The target was the tRNA threonylcarbamoyladenosine biosynthesis protein TsaE from Atribacterota.

Target sequence: MTLLDRHLSFSEKETMKIAGQFTQKYFQPGIPILLSGRLGAGKTYFTKGIAQALGIPSRDVMSPSFALIKEYSGPVYTLNHMDFYRLESWQDVELLGIEEYFSPTSFTVIEWGDRFLVYFSPPYFVVKLTATNGKNRLIEVFYQNDEQ

Starting minibinder sequence: MTTLEMLRESIAKYHPQLPEGFGDPVLDAIVKFREENGVSQEEVNDGLKEAFKNDPEAEEKFYRSLS

Modelled complex:
């Protein structure tokens, strides 16, 4: 897995801006984006930033939580927003059929997707959000291409 | 004076006892530097990237010290 970028963010607004810049810089629909970080690290704010870059009102985007998957239609792309926090096993994930969401017309963002990282087939992005103090965050962008 | 030189001076001003290590006090110094000079997060992040371009070990050490 290759580190592509590191960003310090000093607010929720800056986290959203960094996510929008990520979406434009690494514009690859159909490649899943796995968000890693503790509860409250800013995963949903990062997702709101992706949504905004896709023309989806960021206020509409909330963590899927118990619904597991929410879909948002933008002018050109669909945003598939998933949350694996409450899943107990990969078998639970397999029942969702998540790979059918990885299409050239959609962006798929998976909060807590790193919980099952060993089961994901490349390629994928991992965005790691580390809380430093207060509202400050370290945002690290990783990419996993095909092996070797 | 470049943005990077100003950032380094701000860090040294607030945390002179941290010769190589950075951490939460360094983050506070960066915030204060931005407030005093009107520097965006993009400018800070670009400045850090430039500062470490030839020293990836120092870059790793800096970012790990923030957690």
């Amino acid at each position: 897995m290759t580190l592509l970028d590191r960003h310090l963010s000093f607010s929720e607004k800056e986290t959203m801006k960094i996510a929008g810049q990520f979406t434009q810089k690494y514009f690859q629909p159909g490649i899943p984006i796995l968000l890693s970080g503790r509860l409250g690290a800013g995963k949903t704010y990062f997702t709101k930033g992706i949504a905004q870059a896709l023309g989806i009102p960021s206020r509409d985007v909330m963590s899927p939580s118990f619904a597991l998957i929410k879909e948002y239609s933008g002018p050109v792309y669909t945003l598939n927003h998933m949350d694996f926090y409450r899943l107990e096993s990969w078998q639970d994930v397999e029942l969702l059929g998540i790979e059918e969401y990885f299409s050239p017309t959609s962006f798929t963002v998976i909060e807590w997707g790193d919980r099952f990282l060993v089961y994901f087939s490349p390629p994928y992005f991992v965005v790691k959000l580390t809380a430093t103090n207060g509202k400050n965050r370290l945002i690290e962008v990783f990419y996993q291409n095909d092996e070797q | 004076m470049t943005t990077l030189e100003m950032l380094r001076e701000s860090i040294a001003k607030y945390h002179p006892q941290l010769p190589e290590g950075f951490g939460d006090p360094v983050l506070d110094a960066i915030v204060k530097f931005r407030e005093e000079n009107g520097v965006s997060q993009e400018e800070v992040n670009d400045g850090l990237k430039e500062a470490f371009k030839n020293d990836p070990e120092a870059e790793e050490k800096f970012y790990r010290s923030l957690s």

All structures and binding outcomes were computational estimates, and none was measured.

The first trial introduced L48N/E60Q into the binder, whose Leu48 grazed the target's Leu8 and whose Glu60 formed a salt bridge with the target's Arg6. The variant's predicted engagement with the target faded, and the parent sequence was kept. No reliable complex was modelled. Lost charge pairing or a polar amide beside a leucine could have been responsible.

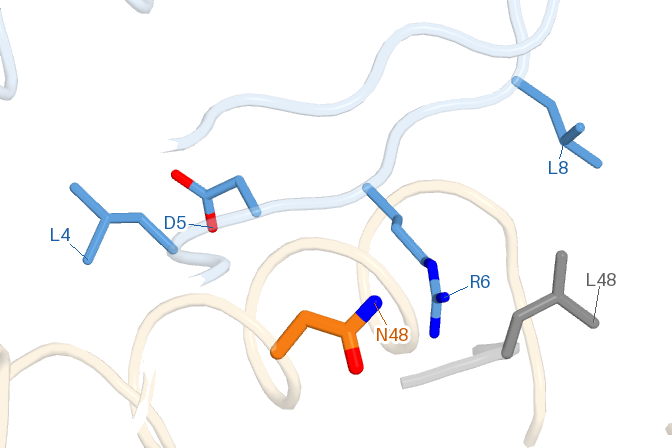
L48N overlaid on the parent pose near target Arg6 and Leu8, with the old side chain gray, the new one orange and target residues blue. Dashes in these pictures mark polar contacts in a single prediction; the description keeps to bonds found in a majority of the models.

I30M/E59R replaced Ile30, which rested against the target's Phe10, and Glu59, at the fringe of the target's Arg6. Calculations indicated that the pair disfavored complex formation, and it was dropped. The binding mode was uncertain. Flexible methionine may have fitted the ring less well, or the new arginine may have repelled Arg6.

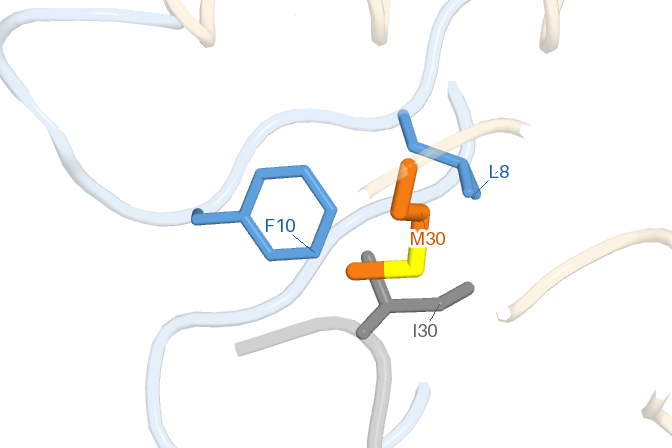
I30M overlaid on the parent pose near target Leu8 and Phe10.

N37H/Q41Y/E59L altered Glu59 again, along with Asn37, which had no stable target contact, and Gln41 in helix 3, which lay against the target's Glu14 and Ile18. With these mutations, predicted binding improved, and the variant became the parent sequence. Tyr41 covered the target's Phe10, Glu14, Lys17 and Ile18 and hydrogen-bonded to its Gln21, while His37 and Leu59 made no lasting contact. Elsewhere, the binder's Phe62 replaced Tyr63 against target Leu8, Asp24 left target Asn133, and Lys49 no longer sat near the like-charged target Lys25. The broad ring and hydroxyl of tyrosine plausibly suited this partly hydrophobic, partly polar surface, although Q41Y was not tested alone.

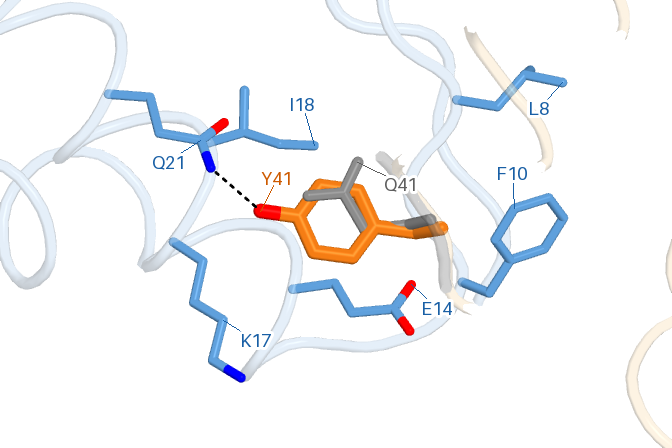
Q41Y among target Phe10, Glu14, Lys17, Ile18 and Gln21.

V31K/F62K/R64E changed Val31 and Phe62, which contacted the target's Phe10 and Leu8, respectively, and Arg64, which paired with the target's Glu140 but lay near its Arg6. The variant was predicted to be far less able to bind and was discarded. It yielded no credible pose. Charges at two hydrophobic contacts, together with the lost salt bridge, probably outweighed any relief of repulsion from Arg6.

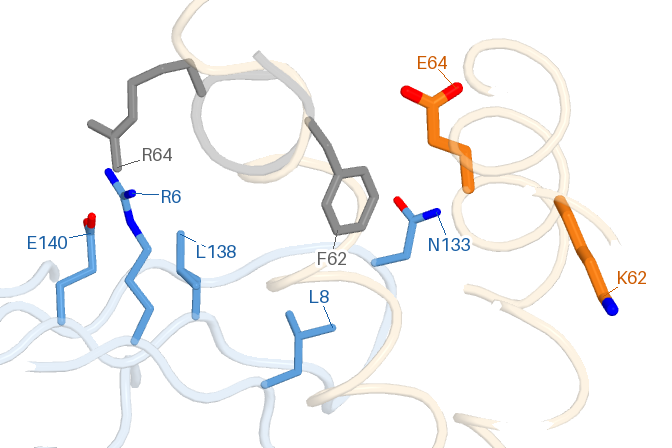
F62K/R64E overlaid on the parent pose near target Arg6, Leu8 and Glu140.

S67T modified the binder's C-terminal serine, which only brushed the target's Thr130. The predicted interface was about as good as that of the parent sequence, which was retained. Thr67 sat more closely against Thr130, but an extra methyl group at the chain end apparently added little.

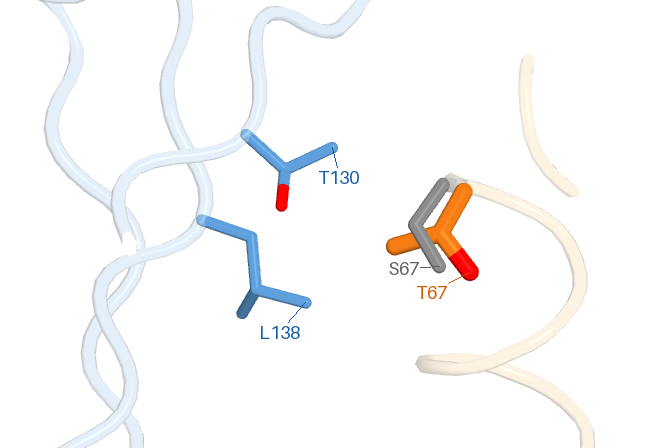
S67T near target Thr130 and Leu138.

R34Y/L48I/R64M removed Arg34 of helix 2, which lay against the target's Phe10 and formed a salt bridge with its Glu14. It also replaced Leu48, then in contact with target Leu8, and Arg64, the partner of target Glu140. The change hurt predicted binding severely and was not kept. No dependable complex emerged. The loss of both salt bridges was a plausible cause, though altered packing at position 48 could have contributed.

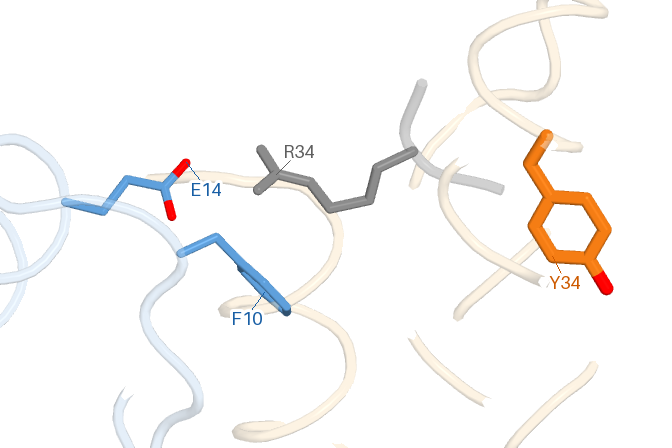
R34Y overlaid on the parent pose near target Phe10 and Glu14.

L18D/E60D replaced Leu18, a loop residue without steady target contact, and shortened Glu60, the partner of the target's Arg6. Predicted engagement with the target intensified, and both mutations were carried forward. Asp60 preserved the salt bridge, and Asp18 stayed off the interface. A shorter side chain may have paired with less loss of flexibility, or the loop may have benefited, but the contacts did not explain the gain.

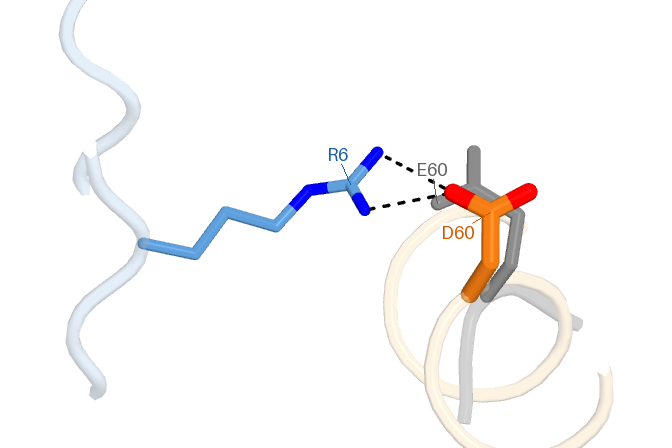
E60D beside target Arg6.

D28G/L66A trimmed Asp28, which skimmed the target's Asn133, and Leu66, which rested on its Thr132. Calculations indicated that the pair strongly disfavored complex formation, so the parent sequence stood. The variant could not be placed reliably. Glycine may have destabilized helix 2, and alanine offered less surface for packing.

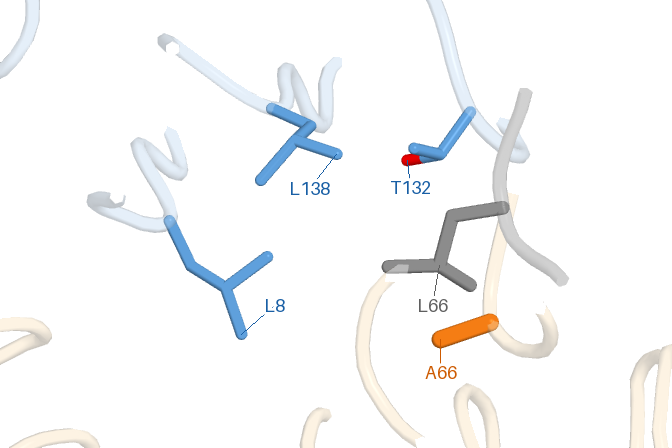
L66A overlaid on the parent pose near target Leu8, Thr132 and Leu138.

Y41F/N45D/Y63D removed the Tyr41 hydroxyl that bonded to the target's Gln21. It also replaced Asn45, which contacted target His7 and Leu8 and hydrogen-bonded to the Leu8 backbone, and Tyr63, which lay on target Arg6 and Leu138. When these mutations were introduced, predicted binding weakened sharply, and they were rejected. No convincing pose was found. Phenylalanine lacks a hydroxyl, aspartate cannot donate a hydrogen bond as asparagine does, and position 63 lost its ring, so any of the three could have mattered.

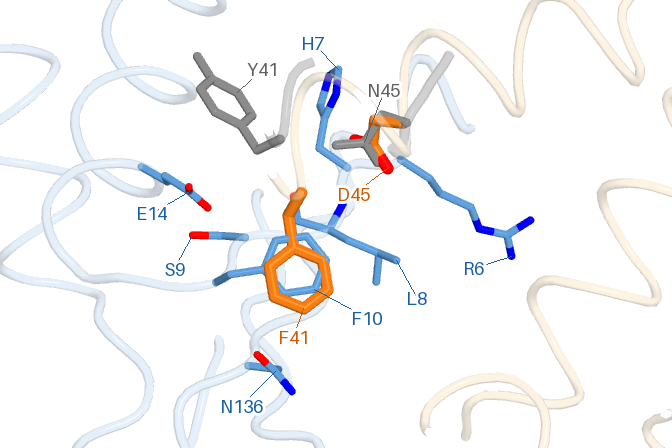
Y41F/N45D overlaid on the parent pose near target His7, Leu8, Phe10 and Glu14.

R34L/L66E exchanged Arg34, the partner of the target's Phe10 and Glu14, and Leu66, the neighbor of its Thr132. The pair was expected to leave the binder much less able to bind and was set aside. The complex was poorly defined, perhaps because one mutation removed a salt bridge and the other put a charge at a packing position.

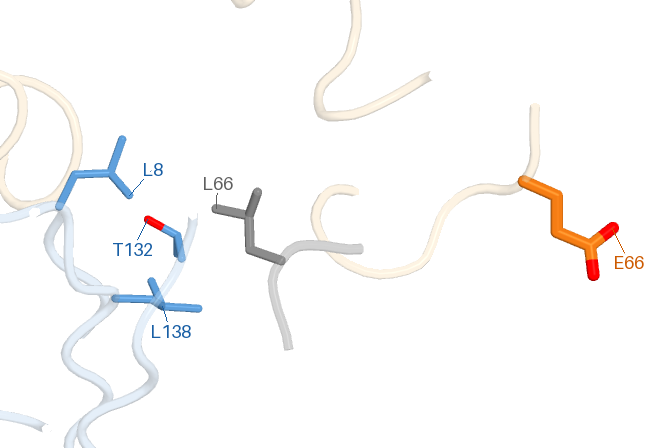
L66E overlaid on the parent pose near target Leu8, Thr132 and Leu138.

R34L was next tested alone, changing only the arginine that met the target's Phe10 and Glu14. The predicted interface was far worse than that of the parent sequence, which remained in place. Again no reliable pose resulted, so this mutation sufficed without L66E. Leucine could in principle contact the ring but could not pair with Glu14, suggesting that the charge and reach of arginine mattered.

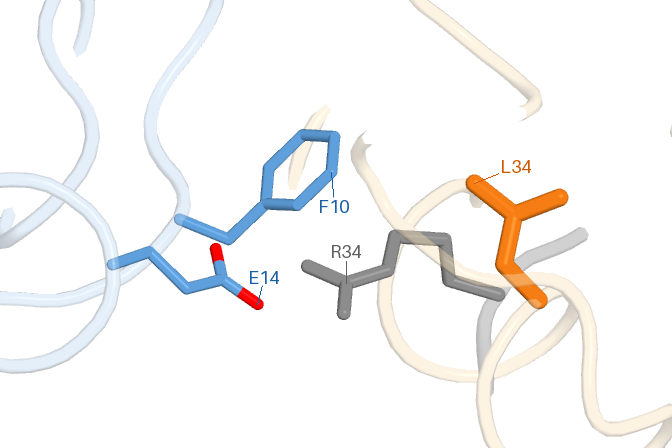
R34L near target Phe10 and Glu14.

R34H/L48M replaced the same arginine together with Leu48, which adjoined the target's Leu8. The change was very harmful to predicted binding and was not adopted. The binding mode was unresolved. Histidine, shorter and mostly neutral, was probably a poor partner for target Glu14, while the effect of Met48 could not be separated.

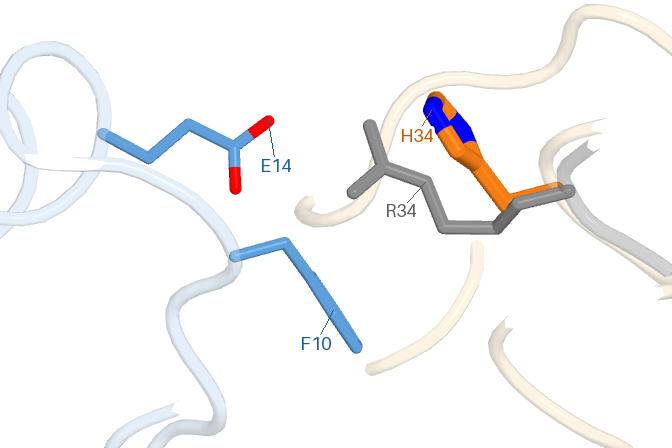
R34H overlaid on the parent pose near target Phe10 and Glu14.

V44L enlarged a helix 3 valine that sat against the target's Phe10. Predicted engagement fell steeply, and valine was retained. No trustworthy complex was obtained. Since both residues are hydrophobic, the likely problem was shape, with leucine crowding a closely fitted ring.

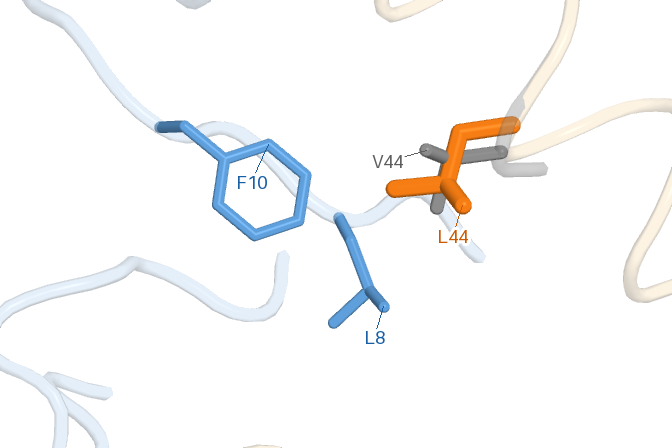
V44L near target Leu8 and Phe10.

M6F replaced a helix 1 methionine that had no stable contact with the target. Calculations indicated that it strongly favored complex formation, and the variant became the parent sequence. Phe6 also stayed off the interface. However, the binder's Leu27 now met target Phe10, Tyr63 regained target Leu8, and Ser67 formed a backbone-to-backbone hydrogen bond with target Asn133. The effect was presumably indirect, perhaps through firmer packing of the binder's own helices.

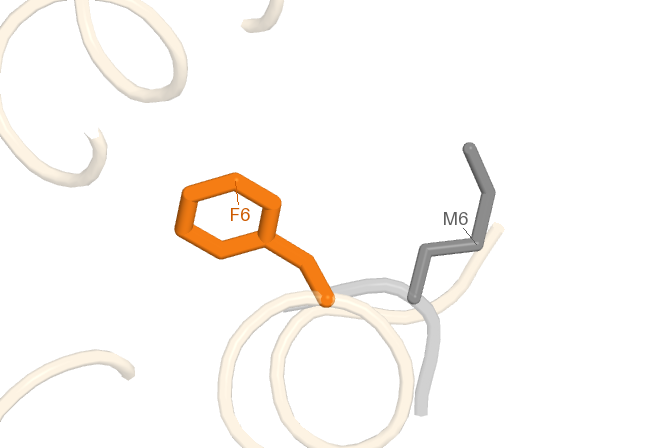
M6F, with no target residue close enough to be drawn.

R34Q/L48N/F62W changed Arg34, still engaged with the target's Phe10 and Glu14, and Leu48 and Phe62, which touched its Leu8 lightly and more fully, respectively. With this set, predicted binding was greatly weakened, and the parent sequence was kept. The pose was indeterminate. Neutral glutamine could not form the salt bridge, and polar asparagine or bulky tryptophan may have disturbed packing around Leu8.

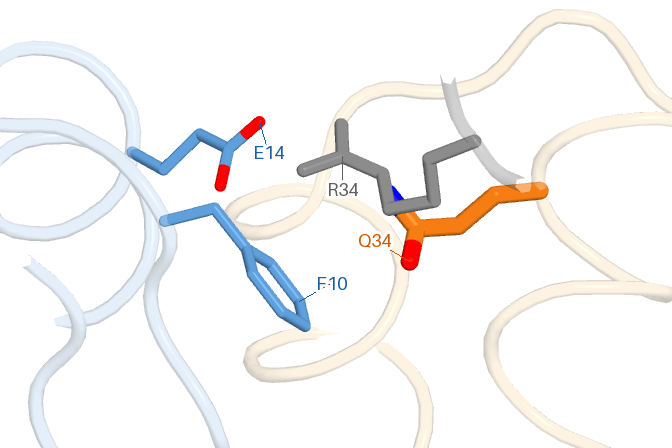
R34Q overlaid on the parent pose near target Phe10 and Glu14.

L27E placed a charge in helix 2 where Leu27 contacted the target's Phe10. The variant was predicted to be less able to bind and was not carried forward. Glu27 instead hydrogen-bonded to the target's Thr132 and Asn136 and lay against the latter. The binder's Ser67 lost its backbone bond to target Asn133, and Arg64 was no longer close to target Arg6. The new polar bonds apparently did not repay the lost hydrophobic contact and backbone bond.

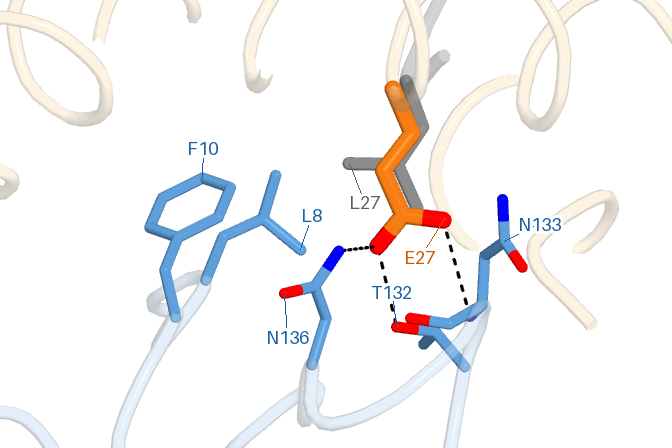
L27E near target Phe10, Thr132, Asn133 and Asn136.

D24L/R34A replaced Asp24, which was back against the target's Asn133, and truncated Arg34, the partner of its Phe10 and Glu14. The predicted interface was much poorer than that of the parent sequence, and the pair was rejected. Leu24 only grazed Asn133, and Ala34 made no steady contact. The binder's Lys49 gained a salt bridge with target Asp5, but Ile30 left target Phe10, Tyr63 left target Leu8, and the Ser67 backbone bond disappeared. Removing arginine probably loosened the surrounding interface, although D24L may have contributed.

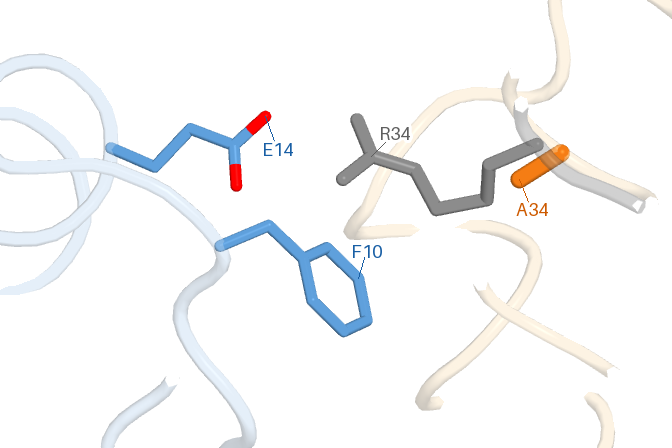
R34A near target Phe10 and Glu14.

The best design carried M6F/L18D/N37H/Q41Y/E59L/E60D. It was predicted to bind far better than the starting design, with a confidently modelled interface.

Final sequence: MTTLEFLRESIAKYHPQDPEGFGDPVLDAIVKFREEHGVSYEEVNDGLKEAFKNDPEALDKFYRSLS

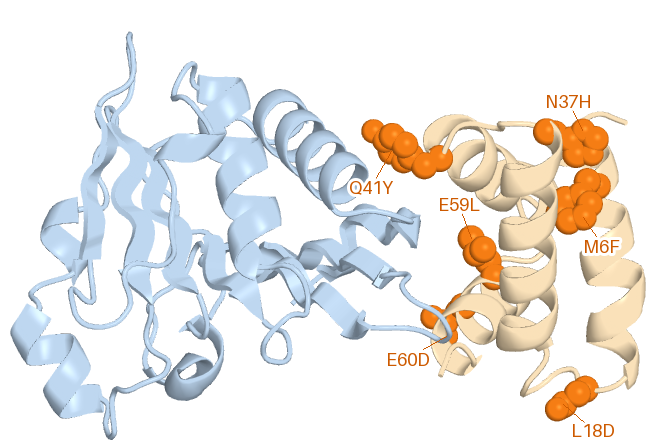
The final complex, with the target pale blue, the binder pale orange and side chains that differ from the start as orange spheres.

Overall, the predictions favored hydrophobic enclosure of the target's Phe10 by binder Leu27, Ile30, Val31 and Val44, and coverage of its Leu8 by Phe62 and Tyr63. Arg34 appeared central, combining contact with Phe10 and a salt bridge to target Glu14, and every variant lacking it fared far worse. The preferred designs also had tyrosine at 41 spanning the target helix to Gln21, asparagine at 45 bonding to the Leu8 backbone, an acidic residue at 60 facing target Arg6, and leucine at 66 against target Thr132, although these were only varied in combinations. Away from the interface, phenylalanine was favored at position 6. The predictions argued against replacing Arg34, enlarging Val44, or putting charges at the hydrophobic contacts, even where new hydrogen bonds formed.